Fitting a minibinder to a halobacterial PIN domain protein

The chemical problem at this site is that a binder has to suit a mixed surface, where hydrophobic side chains lie beside glycine-containing loops and many acidic residues. Covering such a surface displaces water, which is costly for any polar group left without a partner. The target is a PIN domain nucleic acid-binding protein from Halobacteria, and the binder has 69 residues. All structures and binding effects here are computed, not measured.

Target sequence: MRTKYIADTGVFVRCGGPTAEKYQQLRRAVRQADVSLLIPKRVYLELGGEPDDEPYPSSTIPWQEGIEEGWIVVADELKYSNPLVSGIMDATRRYIANDTDRSEDHIEKADTALVGLAAQLLETGNAEQIVLLTTDKPAGRAAETLLPEYGFADQLQYQYVSEEYLEQVTATEFSHYCCSSSQ

Starting binder: NEEEAEELLYRLLQRYPGNDEAAQAEFIRILKEKGYDESQAEFLFYILYYRLRRRERRRGRRRRRRRRQ

Predicted starting complex, target first:
Amino acid sequence: MRTKYIADTGVFVRCGGPTAEKYQQLRRAVRQADVSLLIPKRVYLELGGEPDDEPYPSSTIPWQEGIEEGWIVVADELKYSNPLVSGIMDATRRYIANDTDRSEDHIEKADTALVGLAAQLLETGNAEQIVLLTTDKPAGRAAETLLPEYGFADQLQYQYVSEEYLEQVTATEFSHYCCSSSQ
Amino acid sequence: NEEEAEELLYRLLQRYPGNDEAAQAEFIRILKEKGYDESQAEFLFYILYYRLRRRERRRGRRRRRRRRQ
């Protein structure tokens, strides 16, 4: 079963930088499972990545070693011309705004990109299952509510990434045989 | 939250013009009071600092004919 793991910005903030034990725990778990954490292009930019049309001084990104080692992968650009992708991203923005009692103008593009990426991967067959790793419960709830409405019932779950989760995470969270026993 | 942290950093960078090291030290101190450990605060400083720098570069390209700062 092809399972893809998508991470948001908050996961890496909660880890701390590469010298932090929580970062290394996550890195070891992901690498030992022989998978990658995908991040949307918008998350890459939020984490300090430069746009494609700028010089790329890799030394300006504290986690660049994760990209070089391949345990962090920047996903392909979202195809915004695809009505599924743009439609679910718009719905995600509305959902999070309503769920948090905020204006849609205040919903970050990275949050909607997480759900858009999940939908794109499922629609193209690049994934059969998505695990969304997030520190943002409204984004997780949006994904779990909206993907079934767009035809992907039971193909996404979110894992809230608490401090305790990071302190205890192992490769079993990331194997296709893993049954979410960490909770 | 990240939005509040970004606004805080923006204000600190303005308070310490030309002295990003002072802004960083104060940012870290404030975040540690809010429960972040030092590594988390340092990491958050990096990503928000680059985010704000990128935003300023984009504004600078549009505002070359402006008369301020």
């Amino acid at each position: 079963m092809r399972t893809k793991y998508i991470a948001d910005t908050g996961v890496f903030v909660r880890c701390g930088g590469p010298t932090a034990e929580k970062y290394q725990q996550l890195r070891r778990a992901v690498r030992q499972a022989d998978v990658s954490l995908l991040i949307p292009k918008r998350v890459y930019l939020e984490l300090g990545g430069e746009p494609d049309d700028e010089p790329y001084p890799s030394s300006t990104i504290p986690w660049q070693e994760g990209i070089e080692e391949g345990w962090i992968v920047v996903a392909d650009e979202l195809k915004y011309s695809n009505p599924l992708v743009s439609g679910i991203m718009d719905a995600t923005r509305r959902y999070i705004a309503n769920d948090t009692d905020r204006s849609e103008d205040h919903i970050e593009k990275a949050d909607t990109a997480l759900v858009g990426l999940a939908a794109q991967l499922l629609e193209t067959g690049n994934a059969e299952q998505i695990v969304l790793l997030t520190t943002d419960k409204p984004a997780g709830r949006a994904a779990e509510t909206l993907l079934p409405e767009y035809g992907f019932a039971d193909q996404l779950q979110y894992q809230y990434v608490s401090e305790e989760y990071l302190e205890q995470v192992t490769a079993t969270e990331f194997s296709h045989y893993c049954c979410s026993s960490s909770q | 939250n990240e939005e509040e942290a970004e606004e805080l950093l923006y204000r600190l960078l303005q308070r310490y013009p030309g002295n990003d090291e002072a802004a960083q030290a104060e940012f870290i101190r404030i975040l540690k009071e809010k429960g972040y450990d030092e590594s988390q605060a340092e990491f958050l400083f990096y990503i928000l600092y680059y985010r704000l720098r990128r935003r300023e570069r984009r504004r600078g390209r549009r505002r070359r004919r402006r008369r301020r700062q």

Each candidate is made from the best design so far, called the parent sequence, and compared with it.

1. The E2W variant is predicted to be a weaker binder than the parent sequence. Binder E2, in the N-terminal loop, sits near the like charges of target E46 and E108. Tryptophan removes that charge and lies against target T9, G10 and V13. However, binder R54 loses its hydrogen bond to target G49, and binder R57 its salt bridge to target E50, which may outweigh the local gain.

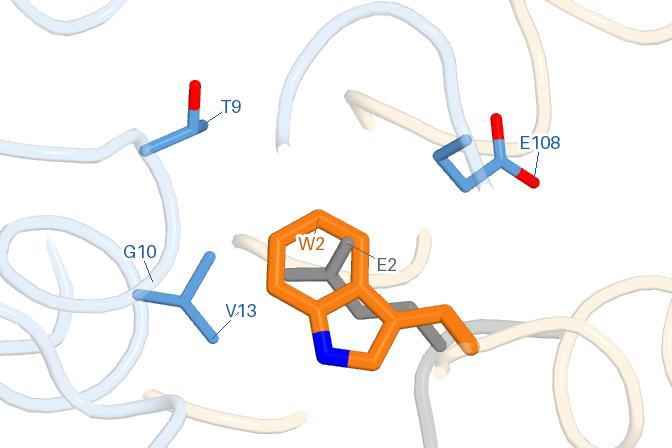
E2W, with the old side chain gray, the new one orange, and target T9, G10, V13 and E108 blue. Each close-up shows one of several predicted models, with close polar atoms joined by dashes; a bond that most other predictions lack is treated as absent in the text.

2. The E2Y change enhances predicted affinity for the target. Tyrosine also removes the charge and rests on target T9 and V13. Binder R54 gives up a hydrogen bond to target L45, but the links lost with tryptophan survive, so the smaller ring may be easier to accommodate. E2Y is carried forward.

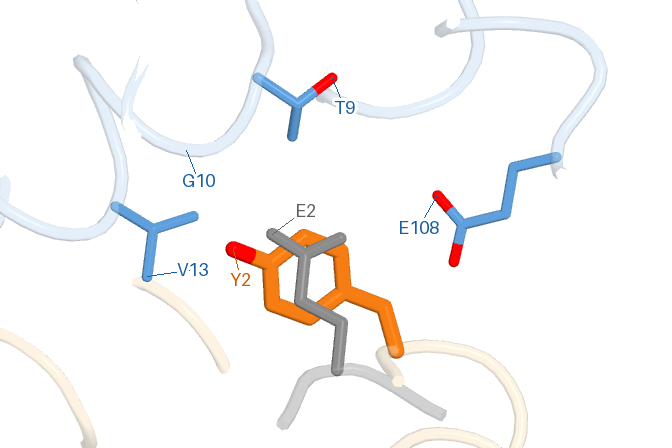
E2Y beside target T9, G10, V13 and E108.

3. With Q40L, modelled binding gets much worse. Binder Q40, in helix 3, lies against target R14 and hydrogen bonds to its backbone and to target E163. Leucine's side chain cannot form those bonds, a likely cause, although the variant has no reliable placement to inspect.

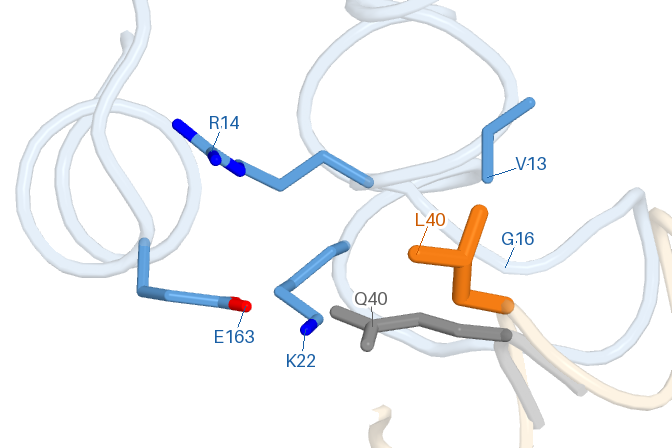
Q40L laid onto the parent pose, near target V13, R14 and E163.

4. Predicted binding after Q40R is far worse than that of the parent sequence. Arginine might seem a natural partner for target E163, but no dependable complex emerges. Presumably the site suits glutamine's shorter amide, which can both donate and accept hydrogen bonds.

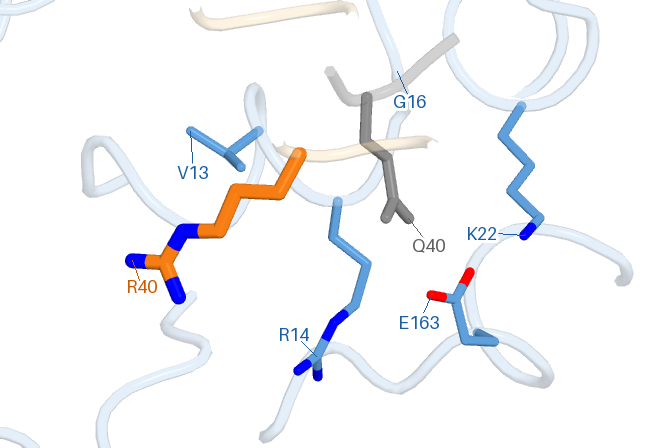
Q40R with target R14, K22 and E163.

5. The R54Y variant is predicted to be a much weaker binder. Binder R54, further along helix 3, hydrogen bonds to the backbone of target G49 and touches target E50 and P51. Tyrosine meets only target L45, suggesting that a rigid ring cannot replace arginine's reach into this loop.

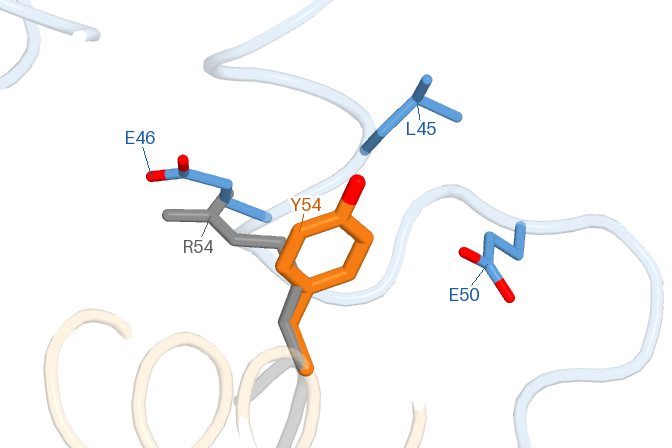
R54Y near target L45, E46 and E50, with the old binder laid onto the new pose.

6. The S39Y+Y46P changes sharply reduce predicted affinity. In the parent sequence, S39 grazes target C15, G16 and A20, while Y46 rests on target P62. The variant cannot be placed with confidence. Tyrosine could crowd the target loop and proline could distort helix 3, but their effects are not separated.

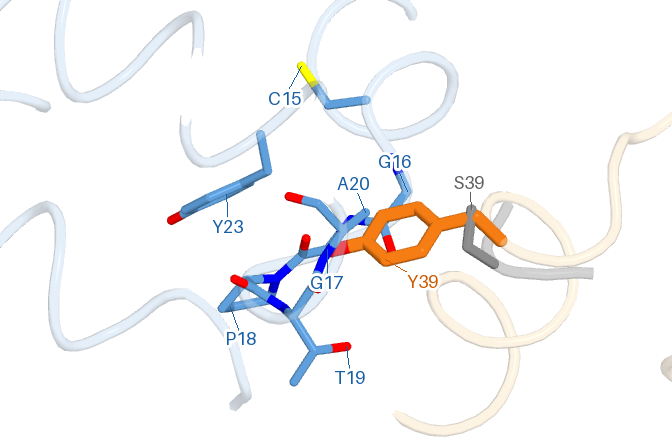
S39Y laid onto the parent pose, near target C15, G16, G17 and A20.

7. When it comes to R58I, computed binding gets worse. Binder R58, late in helix 3, forms a salt bridge with target D53, whereas isoleucine finds no lasting contact. Losing the charge opposite this acidic loop is the probable cost.

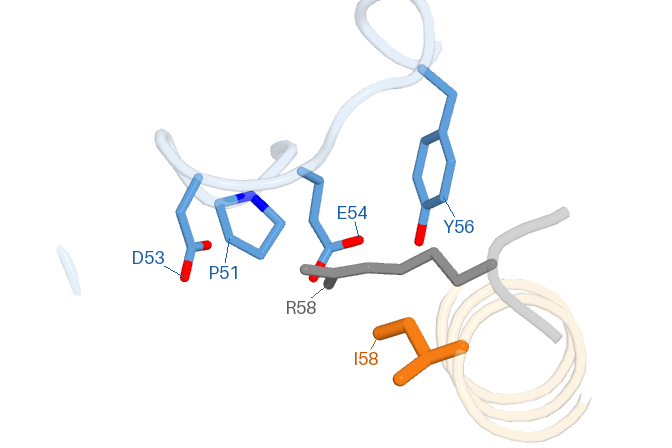
R58I with target P51, D53, E54 and Y56.

8. Predicted binding after S39D+Y50H is better than that of the parent sequence. In helix 3, D39 sits against target G16 and A20, which serine only brushes. Binder H50 keeps tyrosine's hydrogen bond to the target T60 backbone and its contact with I61, though it covers less of that loop. Binder R54 also regains its bond to target L45. Neither change can be credited alone, and both are carried forward.

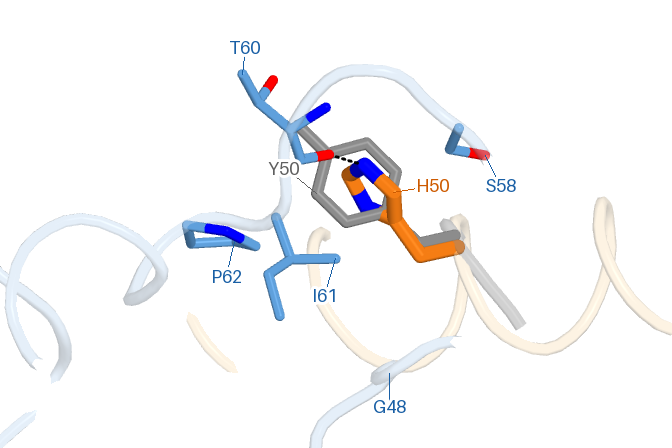
Y50H beside target T60, I61 and P62.

9. The F43D variant is expected to bind far more weakly. Binder F43, on helix 3, fills a pocket formed by target F12, V13, G16, G17, L47, P62 and W63. Aspartate would put a charge into this largely nonpolar space and leave much of it empty, which probably explains why no trustworthy arrangement is found.

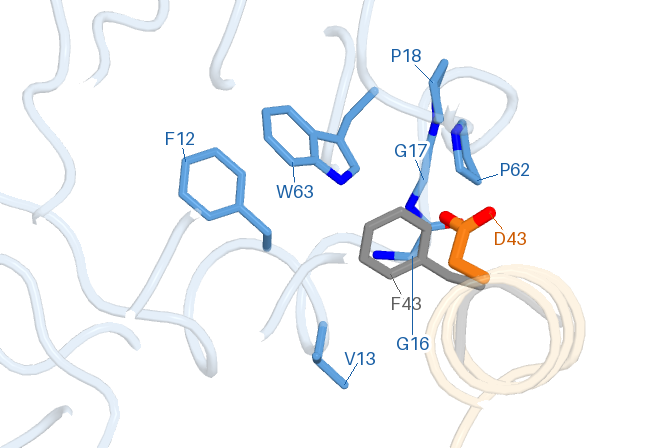
F43D laid onto the parent pose, among target F12, V13, P62 and W63.

10. The Q40M+L44N changes greatly reduce predicted affinity. Methionine cannot reproduce glutamine's hydrogen bonds to target R14 and E163, and asparagine puts a polar group where binder L44 touches target V13. Either could be responsible, and the variant's binding geometry is uncertain.

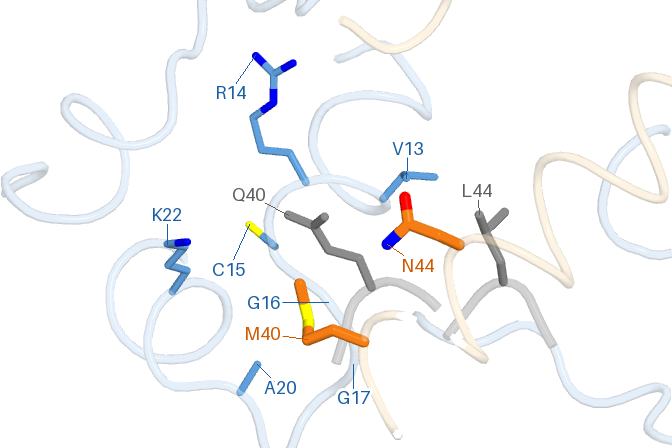
Q40M+L44N with target V13, R14 and G16.

11. With D39G+Q40E, modelled binding gets much worse. Glycine removes the side chain that meets target G16 and A20, while glutamate would bring a negative charge up to target E163. Both are plausible costs, but there is no reliable complex in which to check them.

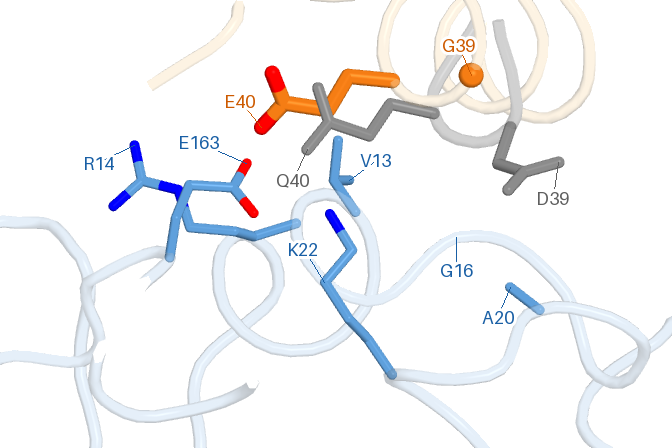
D39G+Q40E with target R14, G16, A20 and E163.

12. Computed binding after D37A+F43L is far worse than that of the parent sequence. Alanine removes the salt bridge from binder loop residue D37 to target K22. Leucine still reaches target G16, P62 and W63, but not F12, V13, G17 or L47, and the binder shifts. An underfilled pocket, the missing bridge or both may be to blame.

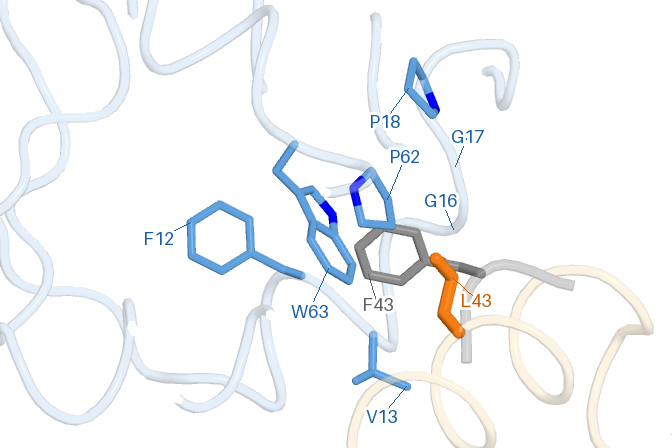
F43L among target F12, V13, G16, P62 and W63.

13. The R54K variant is predicted to be a much weaker binder. Arginine hydrogen bonds to the backbone of target L45 and G49 and leans on P51, while lysine only skims target E50. Binder R51 and R58 also lose their links to target E46 and D53, respectively. Since the charge is unchanged, the guanidinium group's shape and hydrogen bonding appear to be what matter.

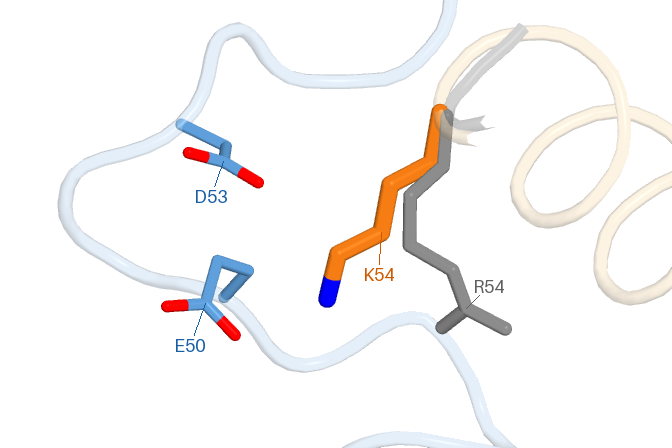
R54K near target E50 and D53, with the old binder laid onto the new pose.

14. The H50M+R54D changes strongly reduce predicted affinity. Neither new side chain holds a steady contact, so the backbone bonds to target T60, L45 and G49 disappear. Binder R58 also loses its bridges to target D53 and E54. The acidic loop may repel aspartate, though methionine's share of the loss is unknown.

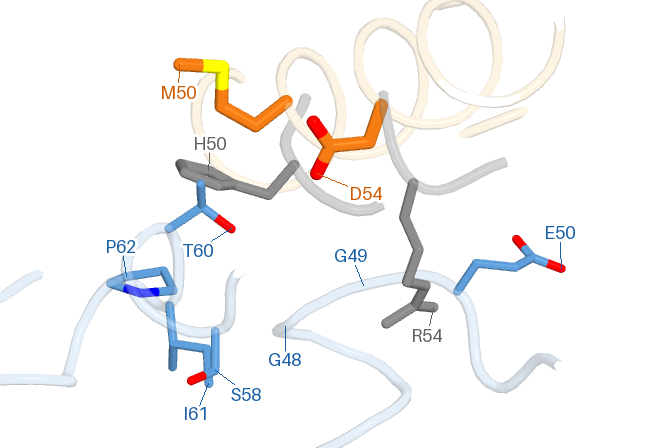
H50M+R54D with target G49, E50, T60 and I61.

15. With Y46E, modelled binding gets better. The binder's new glutamate on helix 3 touches target P62, as tyrosine does, and binder F43 gains contact with target P18. A subtle reseating of F43 may help, but the contacts do not clearly explain the gain. Y46E is carried forward.

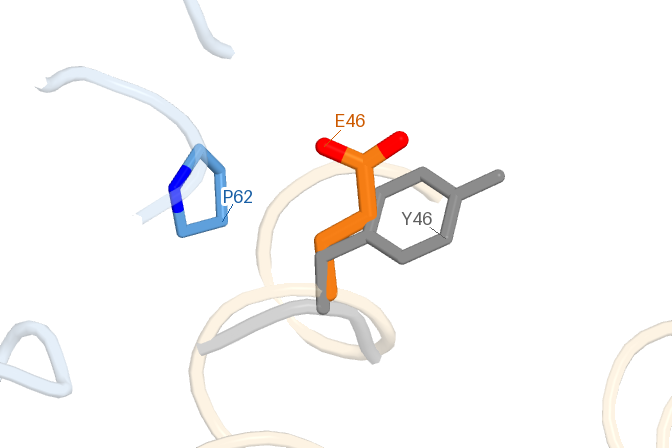
Y46E beside target P62.

16. Predicted binding after Q40G is worse than that of the parent sequence. Glycine loses the hydrogen bonds to target R14 and E163 and hardly reaches target V13 and G16. The penalty is milder than with leucine or arginine in an earlier parent sequence, perhaps because a gap is easier to tolerate than a mismatched side chain.

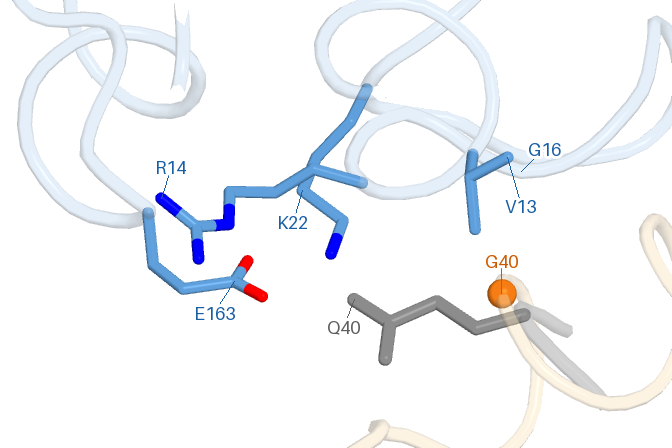
Q40G with target V13, R14, G16 and E163.

17. The F43Y+E46F variant is predicted to be a far weaker binder. Binder Y43 gains target P62 but loses V13, L47 and W63, possibly because its hydroxyl fits the pocket poorly. Binder F46 extends that position's contact from target P62 to T60 and I61, while binder R57 loses its bridges to target E50 and E54. The loss cannot be assigned to either change alone.

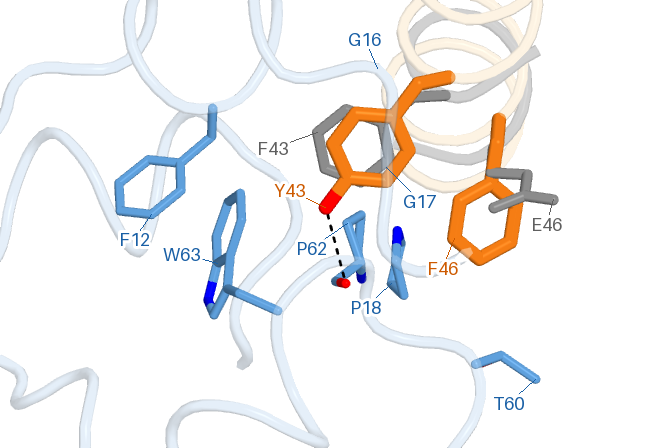
F43Y+E46F with target F12, P18, T60, P62 and W63.

The best design overall is candidate 15, which carries E2Y+S39D+Y46E+Y50H and is predicted to bind far better than the starting binder.

Final sequence: NYEEAEELLYRLLQRYPGNDEAAQAEFIRILKEKGYDEDQAEFLFEILYHRLRRRERRRGRRRRRRRRQ

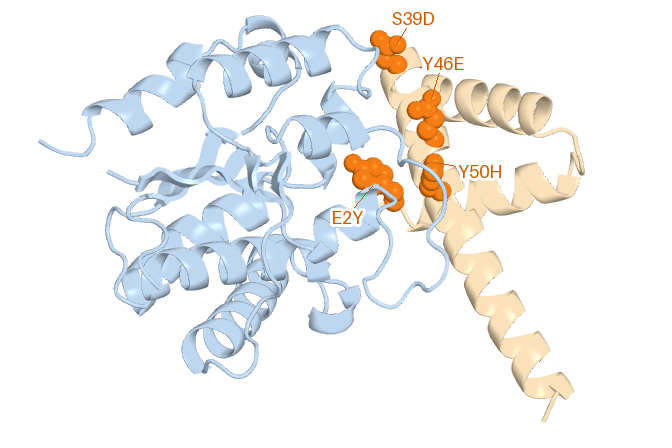
The final complex, with the target pale blue, the binder pale orange, and side chains that differ from the start as orange spheres.

For this target, the predictions favor a binder helix anchored by F43, Q40 and R54. Phenylalanine fills the pocket around target F12, V13, L47 and W63, glutamine offers a neutral amide to the target R14 backbone and E163, and arginine bonds to the backbone of target L45 and G49. Further along, binder R57, R58 and R61 pair with the acidic loop, although only R58 is tested directly. Around these anchors, the predictions favor tyrosine at binder position 2, glutamate at 46, and D39 together with H50.

They disfavor a charge in the hydrophobic pocket, every tested replacement of binder Q40 or R54 (even lysine for arginine), tryptophan at position 2 and isoleucine at 58. Leucine or tyrosine at 43 and proline within helix 3 also look risky, though each appears only alongside another change.